# Mutating an antibody Fv against a bacterial uracil-DNA glycosylase-like protein

The target was a bacterial protein containing a uracil-DNA glycosylase-like domain. Every structure and binding effect described here was predicted by computation, not measured.

Target sequence: MGHKYEKRGAKRLHKKPSEPEIAACRPWLEAELDLIKPSIIVCLGATAAQALMGKEARVTRIRGQFLPHEAAEYITATIHPSALLRMPEEEKRHEEYRLFVEDLRKVKEKLS

Starting antibody: VH: EVQLVESGGGLVQPGGSLRLSCAASEFPINMLHMSWVRQAPGKGLEWVSVIYFTGNTYYADSVKGRFTISRDNSKNTLYLQMNSLRAEDTGVYYCARGQRGTLRYWGQGTLVTVSS VL: DIQMTQSPSSLSASVGDRVTITCQASQDFIISFNWYQQKPGKAPKLLIFDISNLHTGVPSRFSASGSGTDFTFTISSLQPEDIATYYCHQSYGNISTFGQGTRLEIK

Here is the predicted structure of the unmutated complex.
Amino acid sequence: MGHKYEKRGAKRLHKKPSEPEIAACRPWLEAELDLIKPSIIVCLGATAAQALMGKEARVTRIRGQFLPHEAAEYITATIHPSALLRMPEEEKRHEEYRLFVEDLRKVKEKLS
Amino acid sequence: EVQLVESGGGLVQPGGSLRLSCAASEFPINMLHMSWVRQAPGKGLEWVSVIYFTGNTYYADSVKGRFTISRDNSKNTLYLQMNSLRAEDTGVYYCARGQRGTLRYWGQGTLVTVSS
Amino acid sequence: DIQMTQSPSSLSASVGDRVTITCQASQDFIISFNWYQQKPGKAPKLLIFDISNLHTGVPSRFSASGSGTDFTFTISSLQPEDIATYYCHQSYGNISTFGQGTRLEIK
């Protein structure tokens, strides 16, 4: 929800938005979130976290926590799943996958 | 518990200036829309200004060009700079925290009196 | 400009009565429609958000409904502690508007 995708031909690329793109998109983002009104927002990756929580937001500081946000009762963050797929070291990838699953399990518990 | 504490109100002459502060606790102030709402003595509520979590600011027509809303995230504090004050600006000024399009939490207010 | 017309301006009722307050917007709102209670000498507090949802801790005797431009707030059985002024509120994009208020008194 905090990511902007740039479509190129038959492929979809995950592009980090520039600062001018973020500024130009802010009214649309605000309107979309006001209409959806989710209970919890889960930011996947740093770009999404910074778009909704500010440039100083860090996934490593936020994951496992639930903060109030204008667009939802709670907001949290975890890694973007594509980062798991790109980790070359198997041990690190497996540990980060476990942490990712735990982040999402906490979200499921918070919804109950 | 969420607390919003306004300060900076007082007596000021027409044409003068005041800066109001609202100290917030229990939440990061840049995660929610923060608003100022005022109430003249014996009158209803009047929205004054909002700063969005994104940093965009908006104002009621009655205060545009005279009032400026701002925040300092490191101090977790909302501000309202009021210039060119008029008698009709007299009232209690409330700080309110938005969430999901509502003004969910309110401070107790600070009184501004604009009088000779 | 979006205008909010709230009716009645004041109302006197007995304990146990059903009380109804209406609010009419000059045009459809997009973002939210809410109701607030303000007791004498106190700050307002949220009662109902997003048309009909009770805020945490609000007694079930309070309810609201509405659509388009017409909104209704109801107290099903008035209690002595409900003496207050009630405000409807619309947020439309970046602009926020309150009704003029309804002062509720106990007979």

Numbering runs sequentially along each chain. Antibody residues are marked heavy or light, and unmarked residues belong to the target.

The starting design sat around the target loop carrying Glu70, which hydrogen-bonded with the backbones of heavy Met31 and His33 in CDR-H1 and heavy Gln99, Arg100 and Gly101 in CDR-H3. Heavy Arg100 and Arg104 formed salt bridges with Glu73, while CDR-H2 lay against the helical residues Arg26, Glu30 and Leu52. Light Ile31 rested on Asp34, and light Asp50 paired with Lys37. Each mutant was built from, and compared with, the best design so far, called the parent.

1. Heavy Phe27→Tyr/Asn56→Arg changed two peripheral residues, the first grazing Pro68 and the second Arg26 and Glu30. With this pair, predicted binding suffered, and the parent was kept. The mutant could not be placed reliably on the target, so its contacts offered no explanation, and neither mutation could be blamed alone.

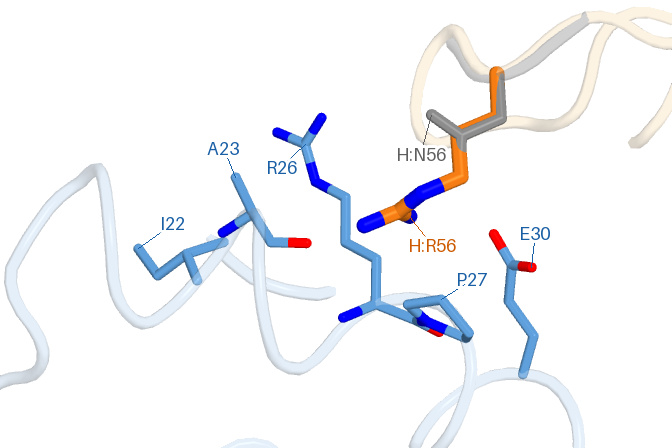
Heavy Asn56→Arg is overlaid on the parent's pose near Arg26, Pro27 and Glu30, with the old side chain gray, the new one orange and target residues blue. The close-ups each come from a single predicted structure, whose polar contacts are dashed; some don't hold up in repeat predictions, and the text doesn't count them.

2. Heavy Leu32→Glu/Arg97→His replaced a leucine lying against Pro68, His69 and Glu70 and an arginine that brushed Pro68. The mutant showed reduced predicted binding and was dropped. No dependable pose emerged. A carboxylate near Glu70 may have been repelled, although the second mutation could also have contributed.

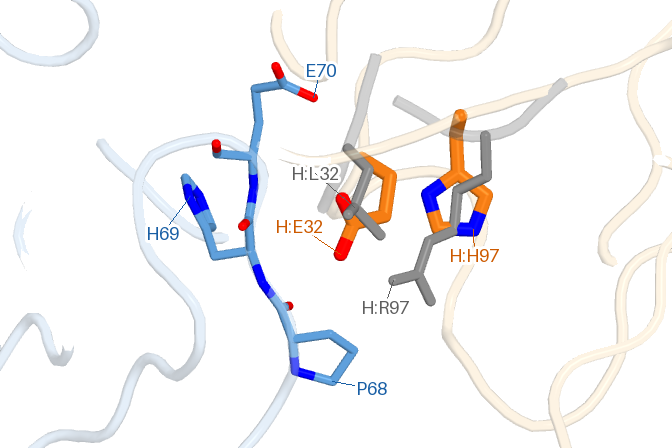
Heavy Leu32→Glu/Arg97→His is overlaid on the parent's pose beside Pro68, His69 and Glu70.

3. Heavy Gln99→His altered a residue whose side chain hydrogen-bonded to the backbones of His69, Ala72 and Glu73, and whose backbone bonded to Glu70. What it produced was essentially unaltered predicted binding, so the glutamine stayed. The mutant's placement was too uncertain to tell whether histidine replaced any of those bonds.

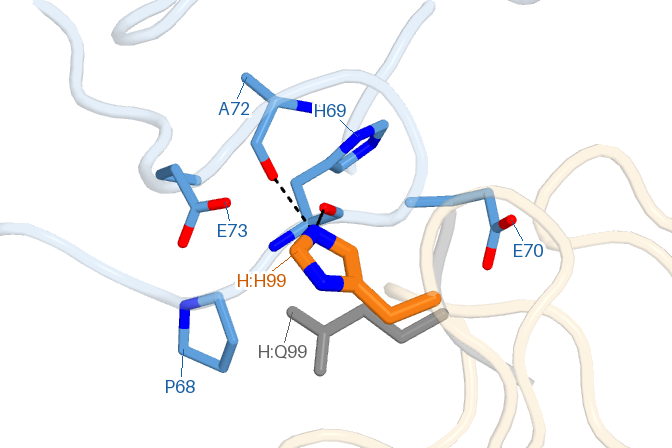
Heavy Gln99→His is shown with His69, Glu70, Ala72 and Glu73.

4. Heavy Leu32→Lys put a positive charge where leucine had touched Pro68, His69 and Glu70. The effect on predicted binding was negative, and the parent remained. There was no trustworthy pose to inspect. Since mutants with either charge here had fared worse, the position probably favored nonpolar packing despite the nearby glutamate.

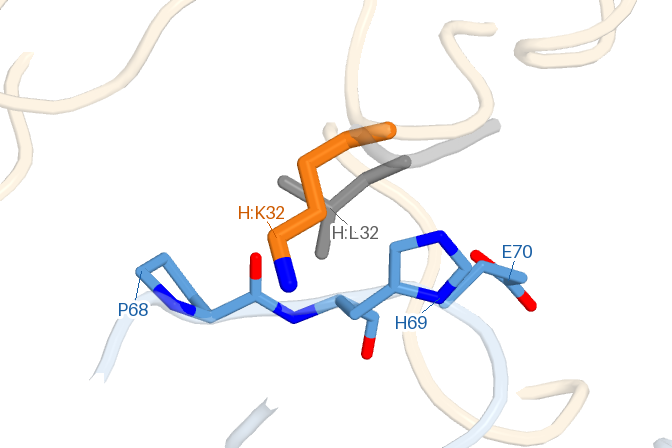
Heavy Leu32→Lys is overlaid on the parent's pose next to Pro68, His69 and Glu70.

5. Heavy Met31→Phe exchanged a methionine that rested on Met53 and His69 and shared a backbone-to-backbone hydrogen bond with Glu70. Think of it as a predicted upgrade to binding: this mutant became the parent. Phenylalanine kept those contacts and also reached Leu67 and Ile75. Its broad, rigid ring probably covered this hydrophobic patch more fully, outweighing the loss of a hydrogen bond from the heavy Thr54 backbone to Arg26.

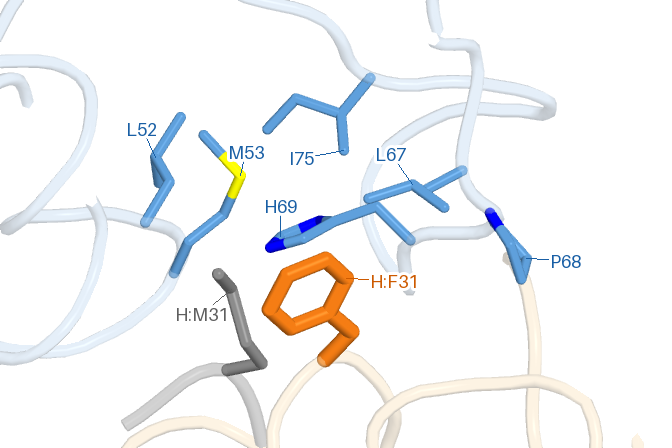
Heavy Met31→Phe is shown among Met53, Leu67, His69 and Ile75.

6. Heavy Tyr52→Lys was evaluated next, at a tyrosine that only skimmed Glu30 in the parent. The result was predicted to be a tighter binder than the parent and was carried forward. Lysine formed a salt bridge with Glu30. The likely benefit was that a marginal contact with an acidic helix residue became a complementary charge pair.

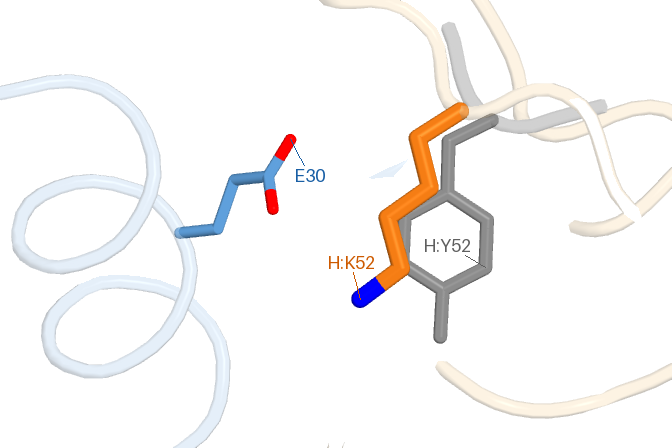
Heavy Tyr52→Lys is shown with Glu30.

7. Heavy Asn30→Ser/Asn56→Ser shortened two asparagines, the first hydrogen-bonded to the Met53 backbone and the second without a lasting target contact. For this combination, computed binding weakened, and the parent was retained. Neither serine engaged the target consistently. At heavy position 30, serine may have been too short to reach Met53.

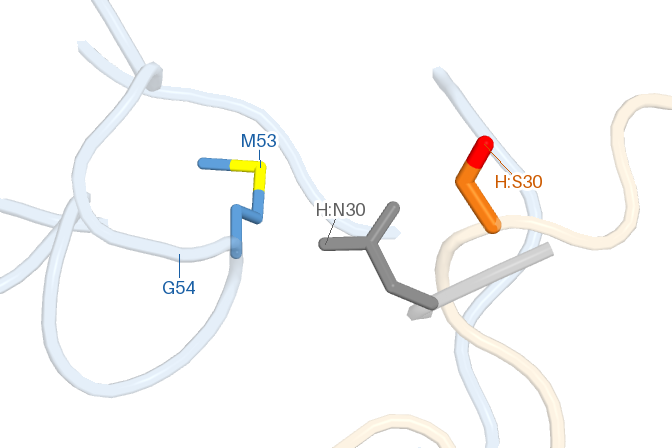
Heavy Asn30→Ser is shown near Met53 and Gly54.

8. Heavy Asn56→Ser, on its own, changed only the asparagine that had no stable contact. This mutant showed about the same predicted binding as the parent and was not adopted. The serine likewise stayed unengaged. That pointed to heavy Asn30→Ser, with its lost hydrogen bond, as the probable cause of the previous decline.

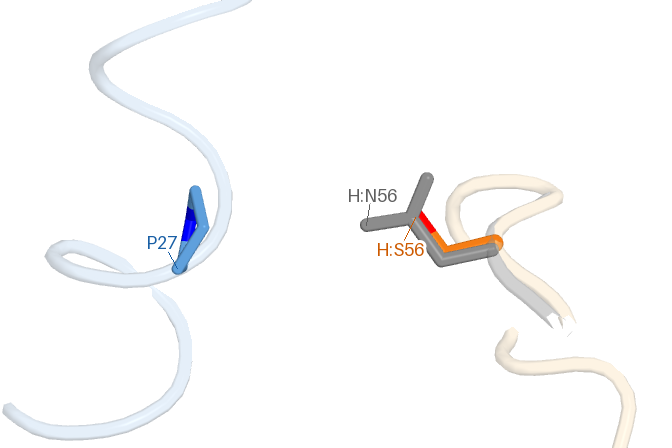
Heavy Asn56→Ser is shown with Pro27.

9. Heavy Phe31→Trp/Gly101→Arg enlarged two residues whose backbones bonded with Glu70; the phenylalanine also lay against Met53, Leu67, His69 and Ile75. What the pair produced was tighter modelled binding, and it became the parent. Both backbone bonds survived. Tryptophan contacted Met53, Leu67 and Pro68 and hydrogen-bonded to the Met53 backbone, but gave up His69 and Ile75. The new arginine formed a salt bridge with Asp34, and heavy Arg100 gained a hydrogen bond to the Pro38 backbone. Pairing another acidic residue plausibly helped, though the two mutations' contributions could not be separated.

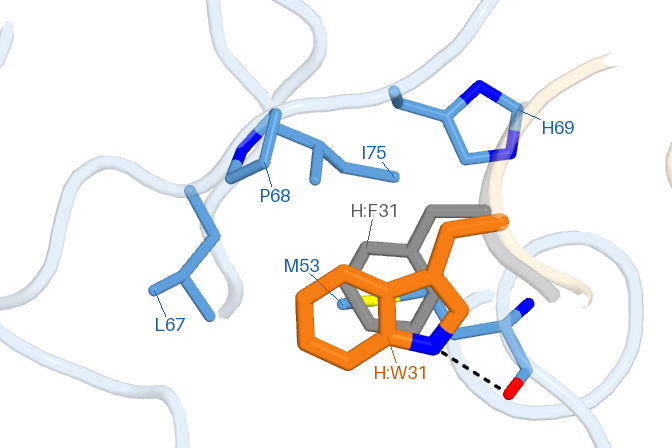
Heavy Phe31→Trp is shown among Met53, Leu67, Pro68, His69 and Ile75.

10. Heavy Gln99→Arg replaced the amide that bonded to the backbones of His69, Ala72 and Glu73. Its effect on computed binding was negative, so glutamine was kept. Arginine lay against Pro68 and Glu73, formed a salt bridge with Glu73 and still bonded to that residue's backbone, but the bonds to His69 and Ala72 vanished. The pose also shifted: heavy Phe27 took over a Pro68 contact from heavy Trp31, and the backbones of heavy Thr54 and Arg100 lost bonds to the Arg26 and Glu70 side chains, respectively. The added charge pair apparently did not repay this disruption.

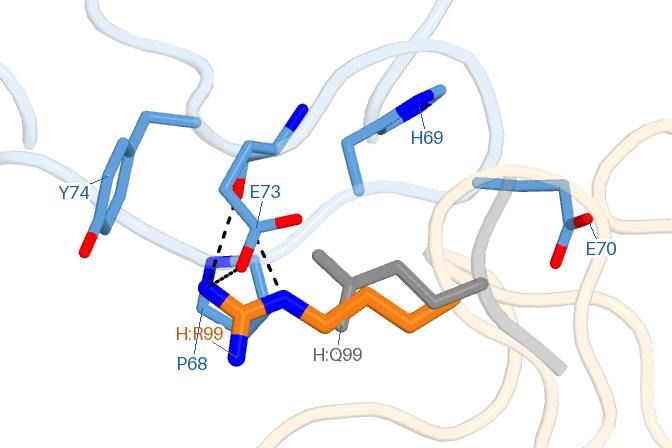
Heavy Gln99→Arg is shown near Pro68, His69, Glu70 and Glu73, with the parent overlaid on the mutant's pose.

11. Heavy Trp31→Phe/Leu32→Phe changed two neighbors. The tryptophan had touched Met53, Leu67 and Pro68 and bonded to the Met53 backbone, while the leucine by then leaned only on His69. The pair amounted to an upgrade in predicted binding and became the parent. Heavy Phe31 lost the Met53 hydrogen bond but covered Met53, Leu67 and His69, and heavy Phe32 met Pro68 and His69. Two adjacent phenyl rings may have fitted this loop better, though neither mutation was tested alone in this parent.

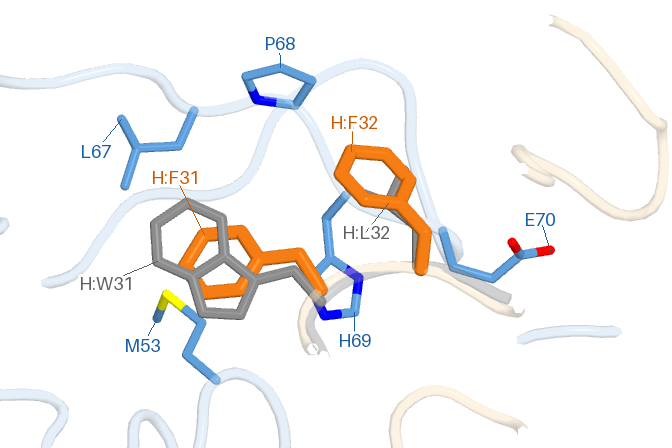
Heavy Trp31→Phe/Leu32→Phe is shown with Met53, Leu67, Pro68, His69 and Glu70.

12. Heavy Phe53→Tyr/Gly98→Ser introduced two hydroxyl groups. The phenylalanine had nestled against Glu30, Leu52, His69 and Glu70, and the glycine had scarcely reached Glu70. On evaluation, the mutant was predicted to bind about as tightly as the parent, which stayed. Serine hydrogen-bonded to Glu70 and heavy Gln99 gained packing against His69, but tyrosine lacked the Glu30 contact and heavy Arg100 lost its bond to Pro38. Gains and losses may have cancelled.

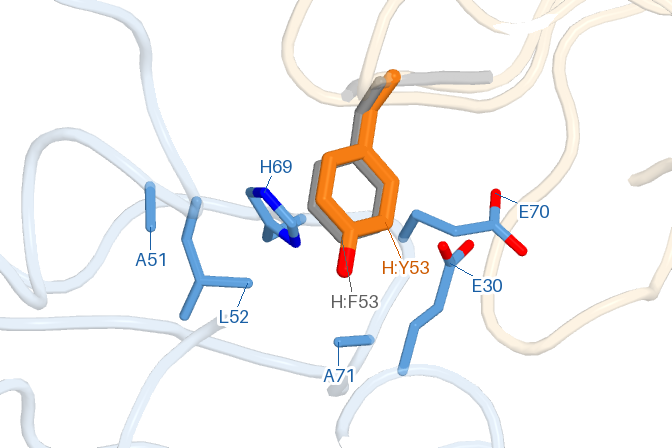
Heavy Phe53→Tyr is shown among Glu30, Leu52, His69 and Glu70.

13. Heavy Lys52→Arg/Gly98→Ser swapped the lysine paired with Glu30 and the glycine grazing Glu70. As for this pair, predicted binding was essentially unaffected, and neither mutation was kept. Arginine preserved the packing and salt bridge with Glu30, and serine again bonded to Glu70. Heavy Thr54 gained a hydrogen bond to Glu30 and heavy Arg101 settled against Asp34, while heavy Arg100 lost Pro38. Either positive side chain seemed able to serve Glu30.

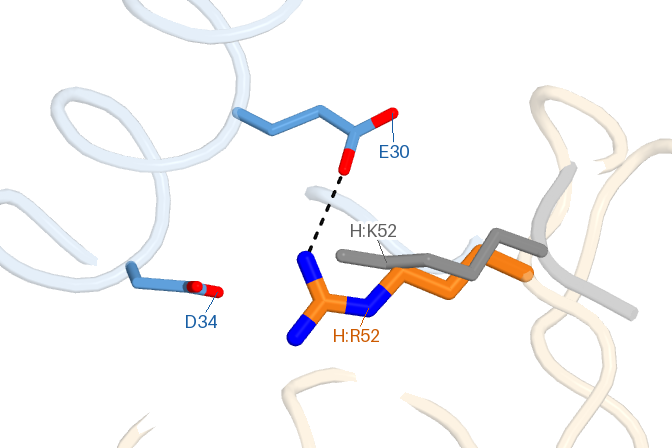
Heavy Lys52→Arg is shown with Glu30 and Asp34.

14. Heavy Gly98→Ser alone added a small side chain where glycine had made only glancing contact with Glu70. The mutant showed practically unchanged predicted binding, and the parent stood. Serine bonded to Glu70, and heavy Gln99 gained contact with His69. Glu70 already had many partners, so another bond perhaps only offset the cost of displacing water or restricting the loop.

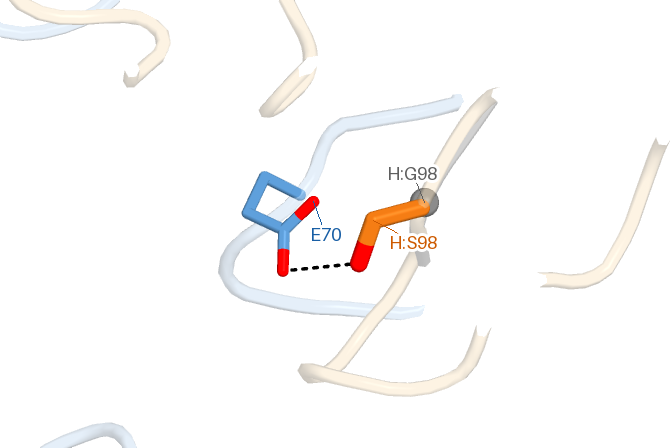
Heavy Gly98→Ser is shown with Glu70.

15. Heavy Phe53→Leu removed the ring that lay against Glu30, Leu52, His69 and Glu70. What it produced was far weaker predicted binding, and it was discarded. Leucine retained only the Glu70 contact. New packing by heavy Gln99 against His69 and Glu70, and by light Asp50 against Lys37, did not compensate. The site probably needed a ring wide enough to span helix and loop residues, beyond simple hydrophobicity.

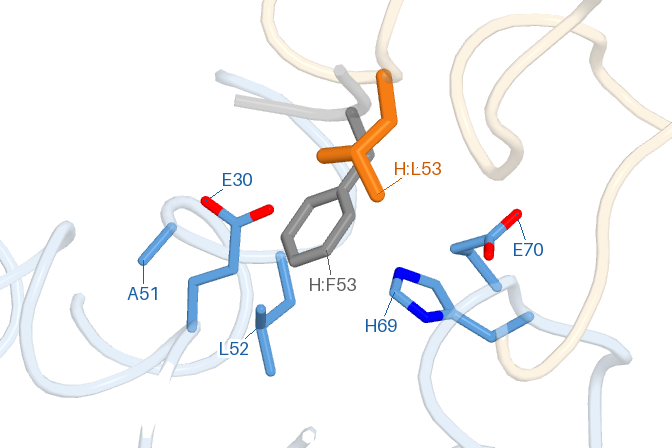
Heavy Phe53→Leu is shown among Glu30, Leu52, His69 and Glu70.

The best design overall was mutant 11, which differed from the start by heavy Met31→Phe/Leu32→Phe/Tyr52→Lys/Gly101→Arg. Its predicted binding was far better than the starting design's, with moderate confidence in the modelled interface.

Final antibody: VH: EVQLVESGGGLVQPGGSLRLSCAASEFPINFFHMSWVRQAPGKGLEWVSVIKFTGNTYYADSVKGRFTISRDNSKNTLYLQMNSLRAEDTGVYYCARGQRRTLRYWGQGTLVTVSS VL: DIQMTQSPSSLSASVGDRVTITCQASQDFIISFNWYQQKPGKAPKLLIFDISNLHTGVPSRFSASGSGTDFTFTISSLQPEDIATYYCHQSYGNISTFGQGTRLEIK

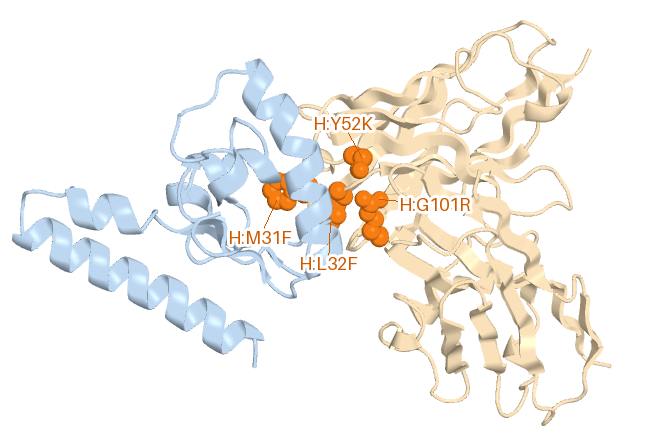
The final complex is shown with the target pale blue, the antibody pale orange and the side chains that differ from the start as orange spheres.

For this target, the predictions favored aromatic packing around the Leu67–Glu70 stretch. That meant phenylalanine at heavy 31 against Met53 and Leu67, a neighboring phenylalanine at heavy 32 against Pro68 and His69, and a ring at heavy 53 reaching Leu52. They also favored positive side chains facing acidic residues: lysine or arginine at heavy 52 for Glu30 and, less certainly, arginine at heavy 101 for Asp34. Heavy Arg100 and Arg104 paired with Glu73, and light Asp50 with Lys37, but these were never varied. The favored design kept its backbone hydrogen bonds around Glu70, along with amides at heavy 30 and 99 that held the target's backbone, although histidine at heavy 99 was tolerated. The predictions argued against charge at heavy 32, arginine at heavy 99, probably serine at heavy 30, and most strongly leucine at heavy 53.